Engineer: The target is a BlaI/MecI/CopY family transcriptional regulator from a Candidatus Bathyarchaeota archaeon.

Target sequence: MSSLPFVLDPNKTGFEKVLQDYQIAALKVVWKSKDGGLTSRDVYLQSMEDLEGVRTISRASIINFLNSMCVEGVLSYVEETCKGGTRRRYSPVLNEEGYMKYIARSVIESLLKDFPEQTVEALRESSWLKSGRHFRALTITY

Starting nanobody, numbered sequentially: QVQLVESGGGLVQAGGSLRLSCAASGSISSFKLAGWYRQAPGKQRELVAAILNIGLINYADSVKGRFTLSRDNAKNTVYLQMNSLKPEDTAVYYCNVTAGRQYWGQGTQVTVSS

Modelled complex:
């Protein structure tokens, strides 16, 4: 049993490897936010706008997703006072690039935990790494 | 049941340094996230620096190169080393930890005078 914080589908592309379409829309809305983040209502309305013509989503689905991302540390929230009580304002802990790193690092660390030598060897033999395409941004010690 | 106690705040001249500490109480064996937020008067609380349990560290652009986040797992303590402080760093700094749920400290004041 993997300790991954998500289910990975290697047959999908991009963020669809780990997220559904409405979840990607919600994260992109939060990542684009400025000056202290967005309420769940803000995220819901903007996600519905971004998904116009594709499908509809429930506000409960958005709230549940935002809260799960806070449990995972990808997002955070602060509570703020409003008329009638409190509400949550969500903001990124990781931006989009940070989330890409989160996915990659989570998978690699999970594999290293169970298959350390095989994981290192697979990385050494990767044609992507051998090509030097990412050399400036990545150094791997064999 | 995690309680967070910040310390190390205070008044410092521009260009100076401070080290903030956040001591966690309770039975934390690992954090999903530990970090620092800050809130200046009239502004919303913003992320300063965070470390995830997978070792990924994120800094706000405004503090990169000047602030260093670290943690001591044996002491359940998170540190923020703040160098080259500027007046715009003046704020209340809050420790934030995620361990099943989100926890916040009461905050420690940092004031940077010119």
């Amino acid at each position: 049993m993997s300790s991954l914080p998500f289910v990975l589908d290697p047959n999908k592309t991009g963020f669809e490897k780990v997220l559904q379409d409405y979840q990607i829309a919600a994260l992109k809305v939060v990542w684009k936010s400025k000056d202290g983040g967005l309420t769940s209502r803000d995220v819901y309305l903007q996600s519905m706008e971004d998904l116009e013509g594709v499908r509809t989503i429930s506000r409960a689905s958005i709230i549940n997703f935002l809260n799960s991302m806070c449990v995972e540390g990808v997002l955070s929230y602060v509570e703020e006072t409003c008329k009638g009580g409190t509400r949550r304002r969500y903001s990124p802990v990781l931006n989009e690039e940070g989330y890409m790193k989160y996915i990659a690092r989570s998978v690699i660390e999970s594999l290293l935990k169970d298959f350390p030598e095989q994981t290192v060897e697979a990385l050494r033999e990767s044609s992507w790494l051998k090509s030097g395409r990412h050399f400036r941004a990545l150094t791997i010690t064999y | 049941q995690v309680q967070l106690v910040e310390s190390g705040g205070g008044l410092v001249q521009a260009g100076g340094s401070l080290r903030l500490s956040c001591a966690a109480s309770g039975s934390i064996s690992s954090f999903k996230l530990a970090g620092w937020y800050r809130q200046a008067p009239g502004k919303q609380r913003e992320l300063v620096a965070a470390i995830l349990n997978i070792g990924l560290i994120n800094y706000a652009d405004s503090v990169k190169g000047r602030f260093t986040l670290s943690r001591d797992n044996a002491k359940n303590t998170v540190y923020l080393q703040m160098n080259s402080l500027k007046p715009e760093d003046t704020a209340v700094y809050y420790c934030n930890v995620t361990a099943g749920r989100q926890y916040w400290g009461q905050g420690t004041q940092v004031t940077v005078s010119s």

Analyst: All structures here are computed rather than measured, so every effect on binding is a prediction.

Engineer: If we change the binder's Asn58 to Met and Thr98 to Ser, should we expect improvement?

Analyst: No, expect a steep decline. Asn58 in CDR2 hydrogen-bonds to the target's Val93 backbone and rests against its Leu94, while Thr98 in CDR3 meets its Val71. Methionine cannot supply that bond, but the variant has no reliable pose, and neither edit can be singled out.

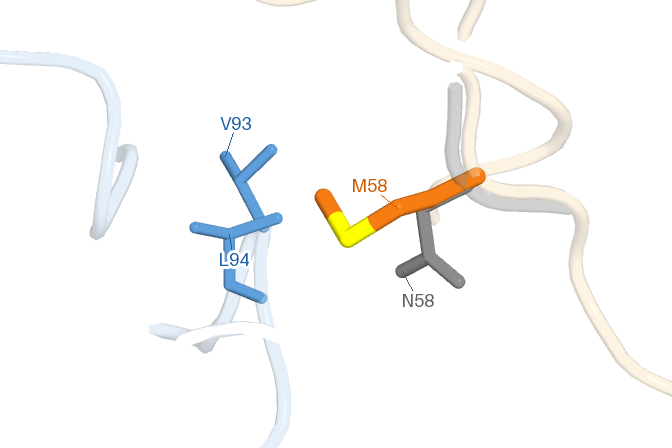
Asn58 to Met, overlaid on the parent's pose near target Val93 and Leu94, with the old side chain gray, the new orange and target residues blue. These views use one predicted model apiece and draw its polar contacts as dashes; the discussion ignores those that don't recur across predictions.

Engineer: Does Thr98 to Val weaken the interaction?

Analyst: No, it is predicted to tighten, and this becomes the parent sequence. Both side chains touch target Val71. Valine swaps a hydroxyl for a methyl, which probably suits that nonpolar neighbor.

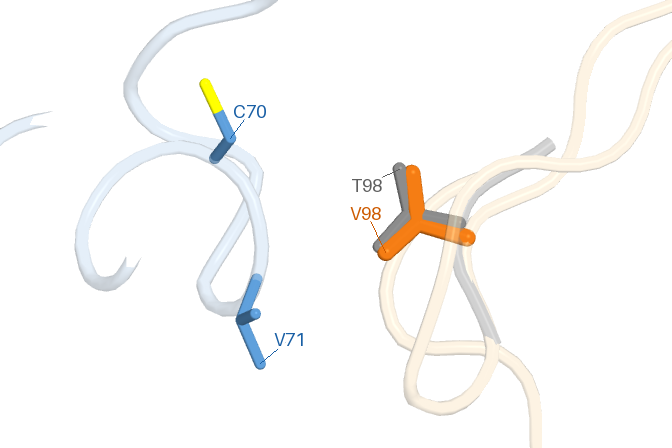
Thr98 to Val beside target Cys70 and Val71.

Engineer: Does Gln102 to Leu improve binding, or is it a liability?

Analyst: Neither; it is predicted to be about neutral, so the parent stays. This CDR3 position loses hydrogen bonds to target Ser76 and the Tyr77 backbone but still leans on Tyr77. New contacts, from binder Gln44 to target Gly36 and binder Trp104 to target Val78, may compensate.

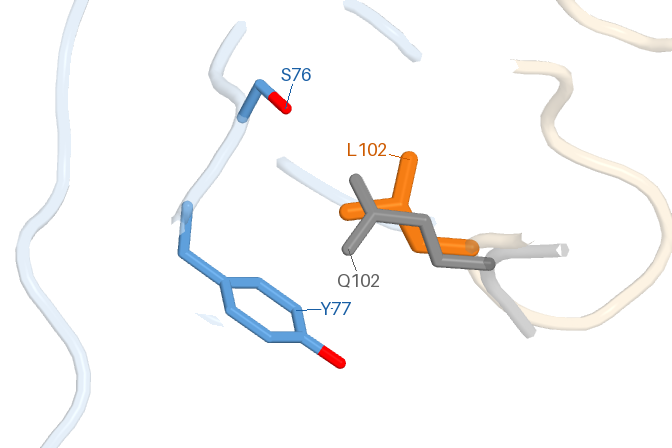
Gln102 to Leu beside target Ser76 and Tyr77.

Engineer: Does Ile54 to Tyr leave the target bound more firmly than the parent does?

Analyst: No, less firmly, the prediction says. This CDR2 residue keeps its backbone hydrogen bond to target Arg105, but its packing moves from the target's Tyr102 and Arg105 to Ser106 and Glu109. The ring may be too bulky for isoleucine's place on that helix.

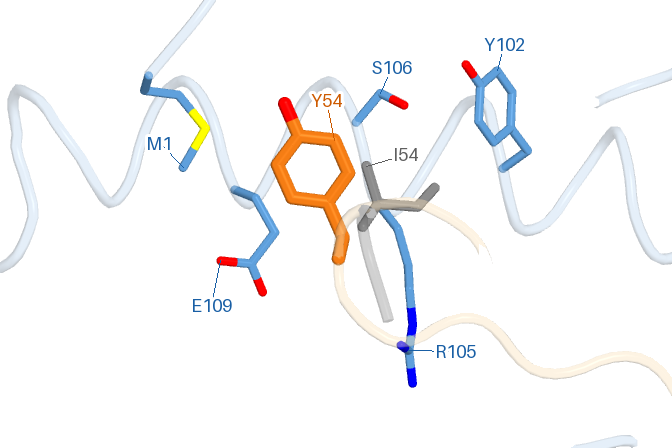
Ile54 to Tyr near target Tyr102, Arg105, Ser106 and Glu109.

Engineer: Is combining Ala34 to Met, Val98 to Thr and Gln102 to Met harmful or helpful?

Analyst: Harmful, as modeled. Position 34 in CDR1 makes no lasting contact either way. Met102 lies against target Ser76 and Tyr77 without glutamine's hydrogen bonds. Thr98 still touches target Val71 but undoes an earlier gain, making it a plausible contributor.

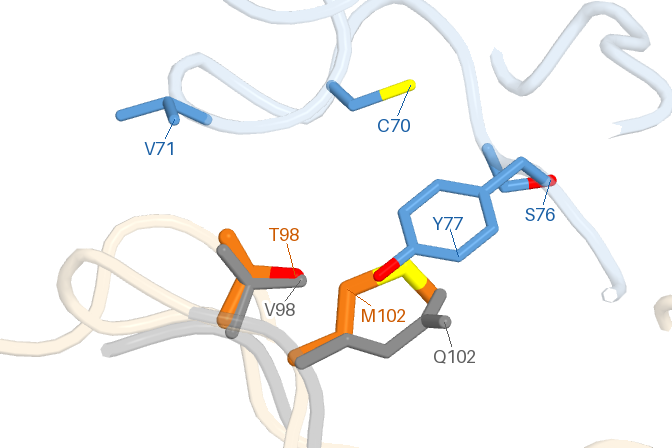
Gln102 to Met and Val98 to Thr near target Cys70, Val71, Ser76 and Tyr77.

Engineer: With Gly55 to Glu, Ile57 to Leu and Gln102 to Tyr, should we expect improvement?

Analyst: No, expect a large decline. In the parent, Gly55 grazes target Arg105, Ile57 has no steady partner, and Gln102 bonds to the target's Ser76 and Tyr77. No dependable pose emerges for the variant, so contacts cannot explain the drop.

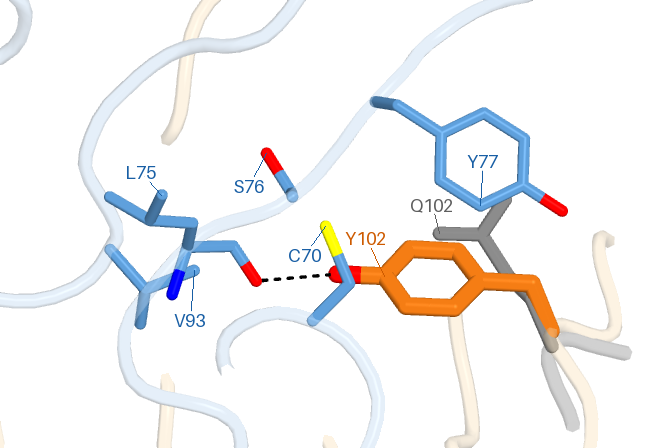
Gln102 to Tyr near target Cys70, Ser76 and Tyr77.

Engineer: Does pairing Leu52 to Phe with Gln102 to Leu weaken the interaction?

Analyst: No, the computed interaction tightens, and both edits carry forward. In CDR2, Phe52 keeps leucine's contacts with target Leu94 and Tyr102 and adds Gly73 and Val93. Leu102 meets target Cys70, Ser76 and Tyr77. Since Leu102 alone is neutral, the gain probably comes from the ring covering more of a largely nonpolar patch.

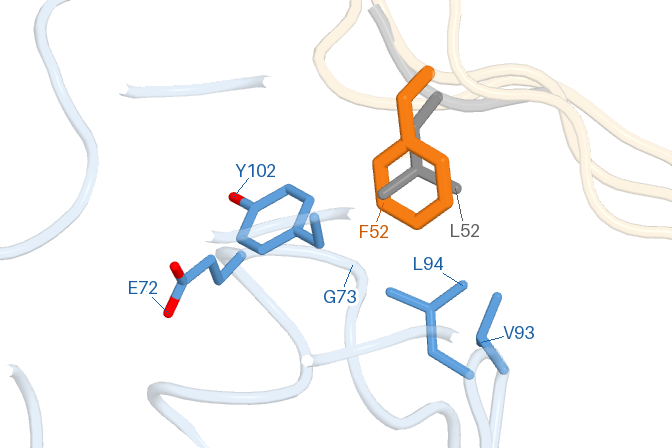
Leu52 to Phe among target Gly73, Val93, Leu94 and Tyr102.

Engineer: Do Ile54 to Val, Leu56 to Phe and Gly100 to His improve binding, or are they a liability?

Analyst: They are predicted to be a serious liability. Val54 still touches target Arg105 but loses the backbone bond and the contacts with target Tyr102 and Ser106. Phe56 keeps target Leu94 while trading Tyr102 for Lys101. His100, like glycine, only brushes target Val71. Retreat from the target's Tyr102 may matter, though no edit is isolated.

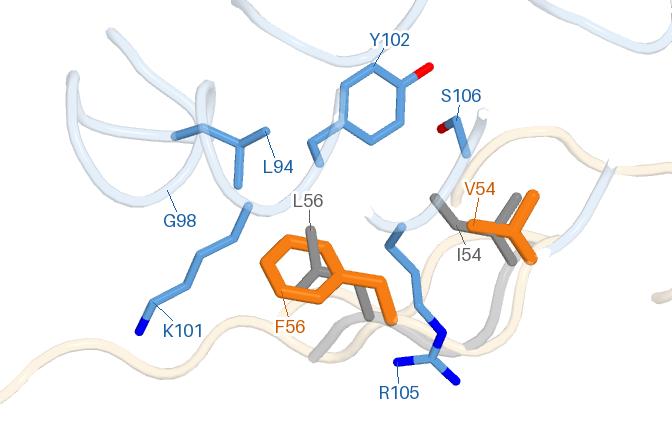
Leu56 to Phe and Ile54 to Val near target Leu94, Lys101, Tyr102 and Arg105.

Engineer: I'm curious whether Asn58 to Trp holds the target more firmly than the parent sequence.

Analyst: No, much less firmly, by prediction, and without a trustworthy pose. Asparagine's small amide bonds to the target's Val93 backbone beside Leu94, an arrangement that a bulky indole probably cannot reproduce.

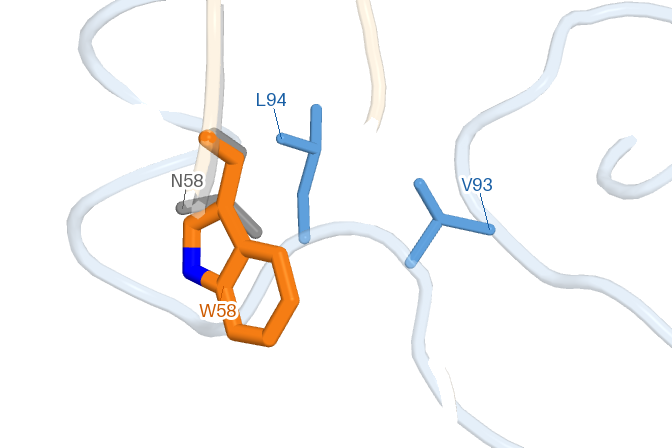
Asn58 to Trp, overlaid on the parent's pose near target Val93 and Leu94.

Engineer: Is Phe52 to Thr harmful or helpful to the complex?

Analyst: Very harmful, as computed. Threonine keeps target Leu94 but loses Gly73, Val93 and Tyr102. The binder's Leu56 and Asn58 also lose Leu94, and its Ile54 leaves target Ser106, suggesting that the ring helps seat the whole loop. A salt bridge gained between binder Lys32 and target Glu72 does not make up for this.

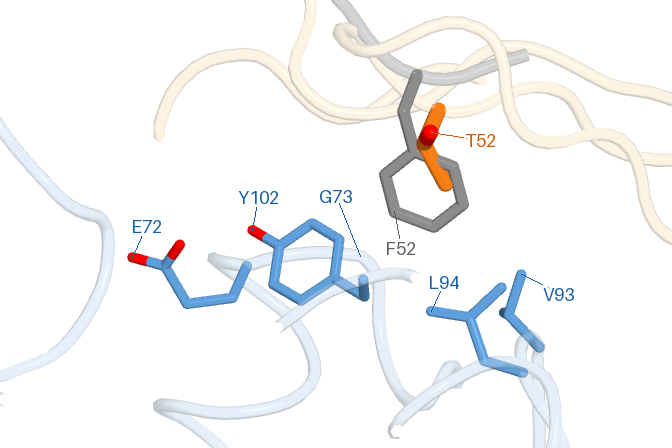
Phe52 to Thr among target Glu72, Gly73, Val93, Leu94 and Tyr102.

Engineer: If we introduce Leu33 to Arg, Ile54 to Phe and Leu56 to Phe, should the binder improve?

Analyst: No, expect a sharp decline. Arg33 in CDR1 adds hydrogen bonds to the target backbone at Gly73 and Leu75. However, Phe54 retains only its backbone bond to target Arg105, Phe56 leaves target Tyr102, and Phe52 loses target Val93. The lost packing plausibly outweighs the new bonds.

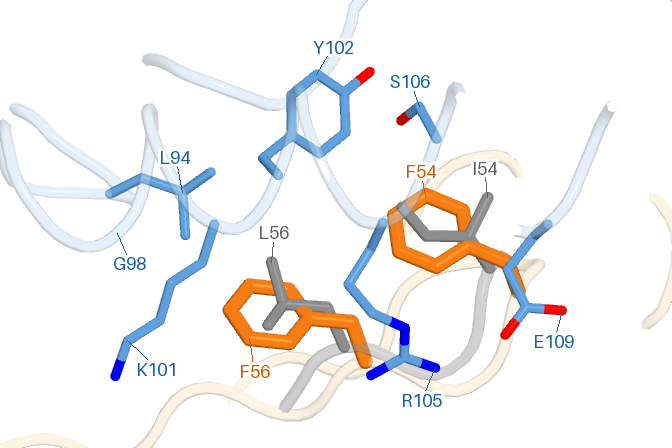
Ile54 to Phe and Leu56 to Phe near target Leu94, Lys101, Tyr102 and Arg105.

Engineer: Do Phe52 to Leu, Asn53 to Val and Leu102 to Met weaken the interaction?

Analyst: Yes, the modeled interaction weakens greatly. Leu52 misses target Val93, Met102 misses target Cys70, and position 53 has no stable contact before or after. Losing the ring is a likely contributor, but this round cannot separate the edits.

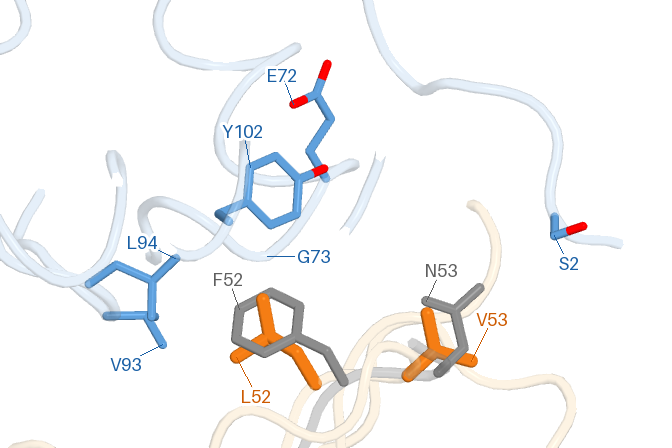
Phe52 to Leu and Asn53 to Val near target Gly73, Val93, Leu94 and Tyr102.

Engineer: Are Leu33 to Ala, Ile57 to Leu and Arg101 to Gln an improvement or a liability?

Analyst: They improve predicted binding, and all join the parent sequence. Ala33 only skims target Gly73, where leucine packs, and binder positions 57 and 101 remain without steady partners. Elsewhere, binder Trp104 gains a hydrogen bond to the target's Tyr77 backbone and Leu56 regains target Lys101, while Leu102 loses target Cys70 and Ser76. The binder may settle differently, but the edited residues' own contacts don't explain the gain.

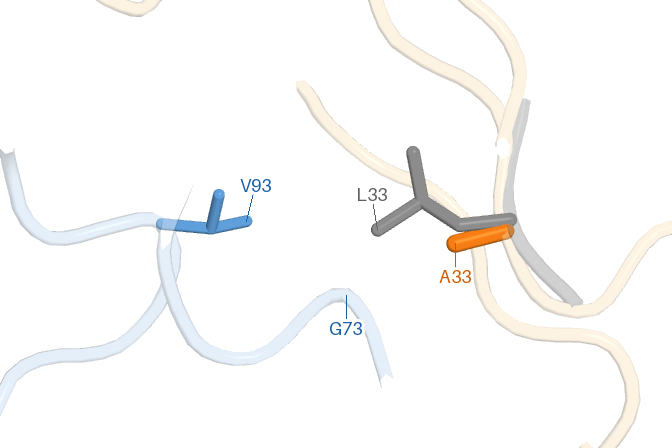
Leu33 to Ala beside target Gly73 and Val93.

Engineer: Would Ala33 to Arg, Phe52 to Ile and Ile54 to Arg leave the target more firmly bound?

Analyst: No, far less firmly, according to the prediction, with no convincing pose. The edits remove the ring that spans the nonpolar patch and put a positive charge where Ile54 meets target Arg105. Either could hurt, as could the bulk of Arg33.

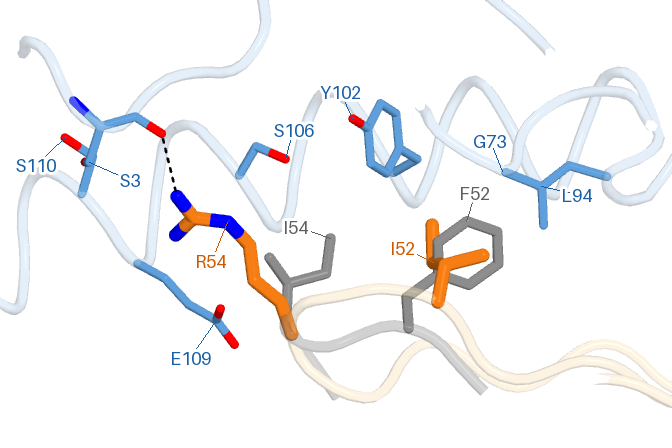
Ile54 to Arg and Phe52 to Ile near target Leu94, Tyr102, Ser106 and Glu109.

Engineer: Is Phe52 to Leu alone harmful or helpful?

Analyst: Harmful, as modeled, so Phe52 stays. Leucine holds target Leu94 and Tyr102 but gives up Gly73 and Val93. Binder Ile54 also loses target Ser106, and Asn58 loses target Leu94. Side-chain breadth appears to matter here as well as hydrophobicity.

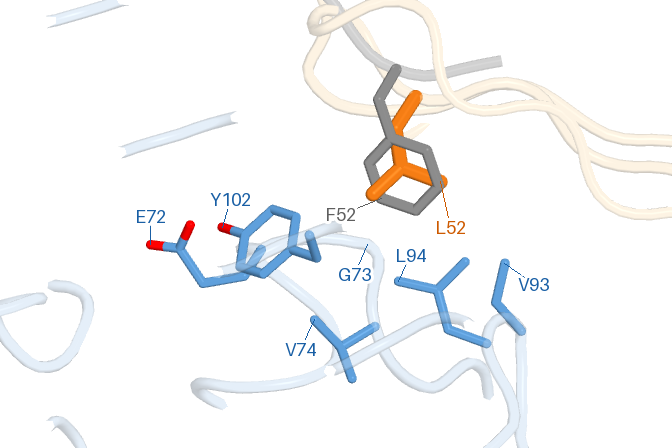
Phe52 to Leu among target Gly73, Val93, Leu94 and Tyr102.

Engineer: Which design is best overall?

Analyst: The one carrying Leu33 to Ala, Leu52 to Phe, Ile57 to Leu, Thr98 to Val, Arg101 to Gln and Gln102 to Leu. It is predicted to bind far better than the starting nanobody, with a confidently modeled interface.

Final sequence: QVQLVESGGGLVQAGGSLRLSCAASGSISSFKAAGWYRQAPGKQRELVAAIFNIGLLNYADSVKGRFTLSRDNAKNTVYLQMNSLKPEDTAVYYCNVVAGQLYWGQGTQVTVSS

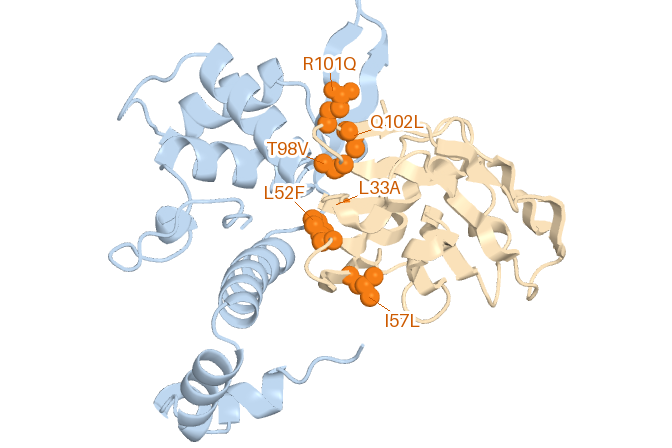
The final complex, with the target pale blue, the binder pale orange and side chains that differ from the start as orange spheres.

Engineer: What does this target want from a binder?

Analyst: The predictions favor a CDR2 fitted closely against the target's Val93 and Leu94 loop and its Tyr102 helix. On the binder, that means a broad aromatic Phe52, aliphatic Ile54 and Leu56, and a small polar Asn58 that bonds to the target backbone.

In CDR3, they favor nonpolar Val98 against target Val71, while binder position 102 accepts glutamine or leucine beside target Tyr77. Framework residues Tyr37, Arg45 and Trp104 line the same target strand.

They argue against shrinking Phe52 or putting large rings at binder positions 54 and 58. Phe56 and Arg33 also look unpromising, though both appear only alongside other edits.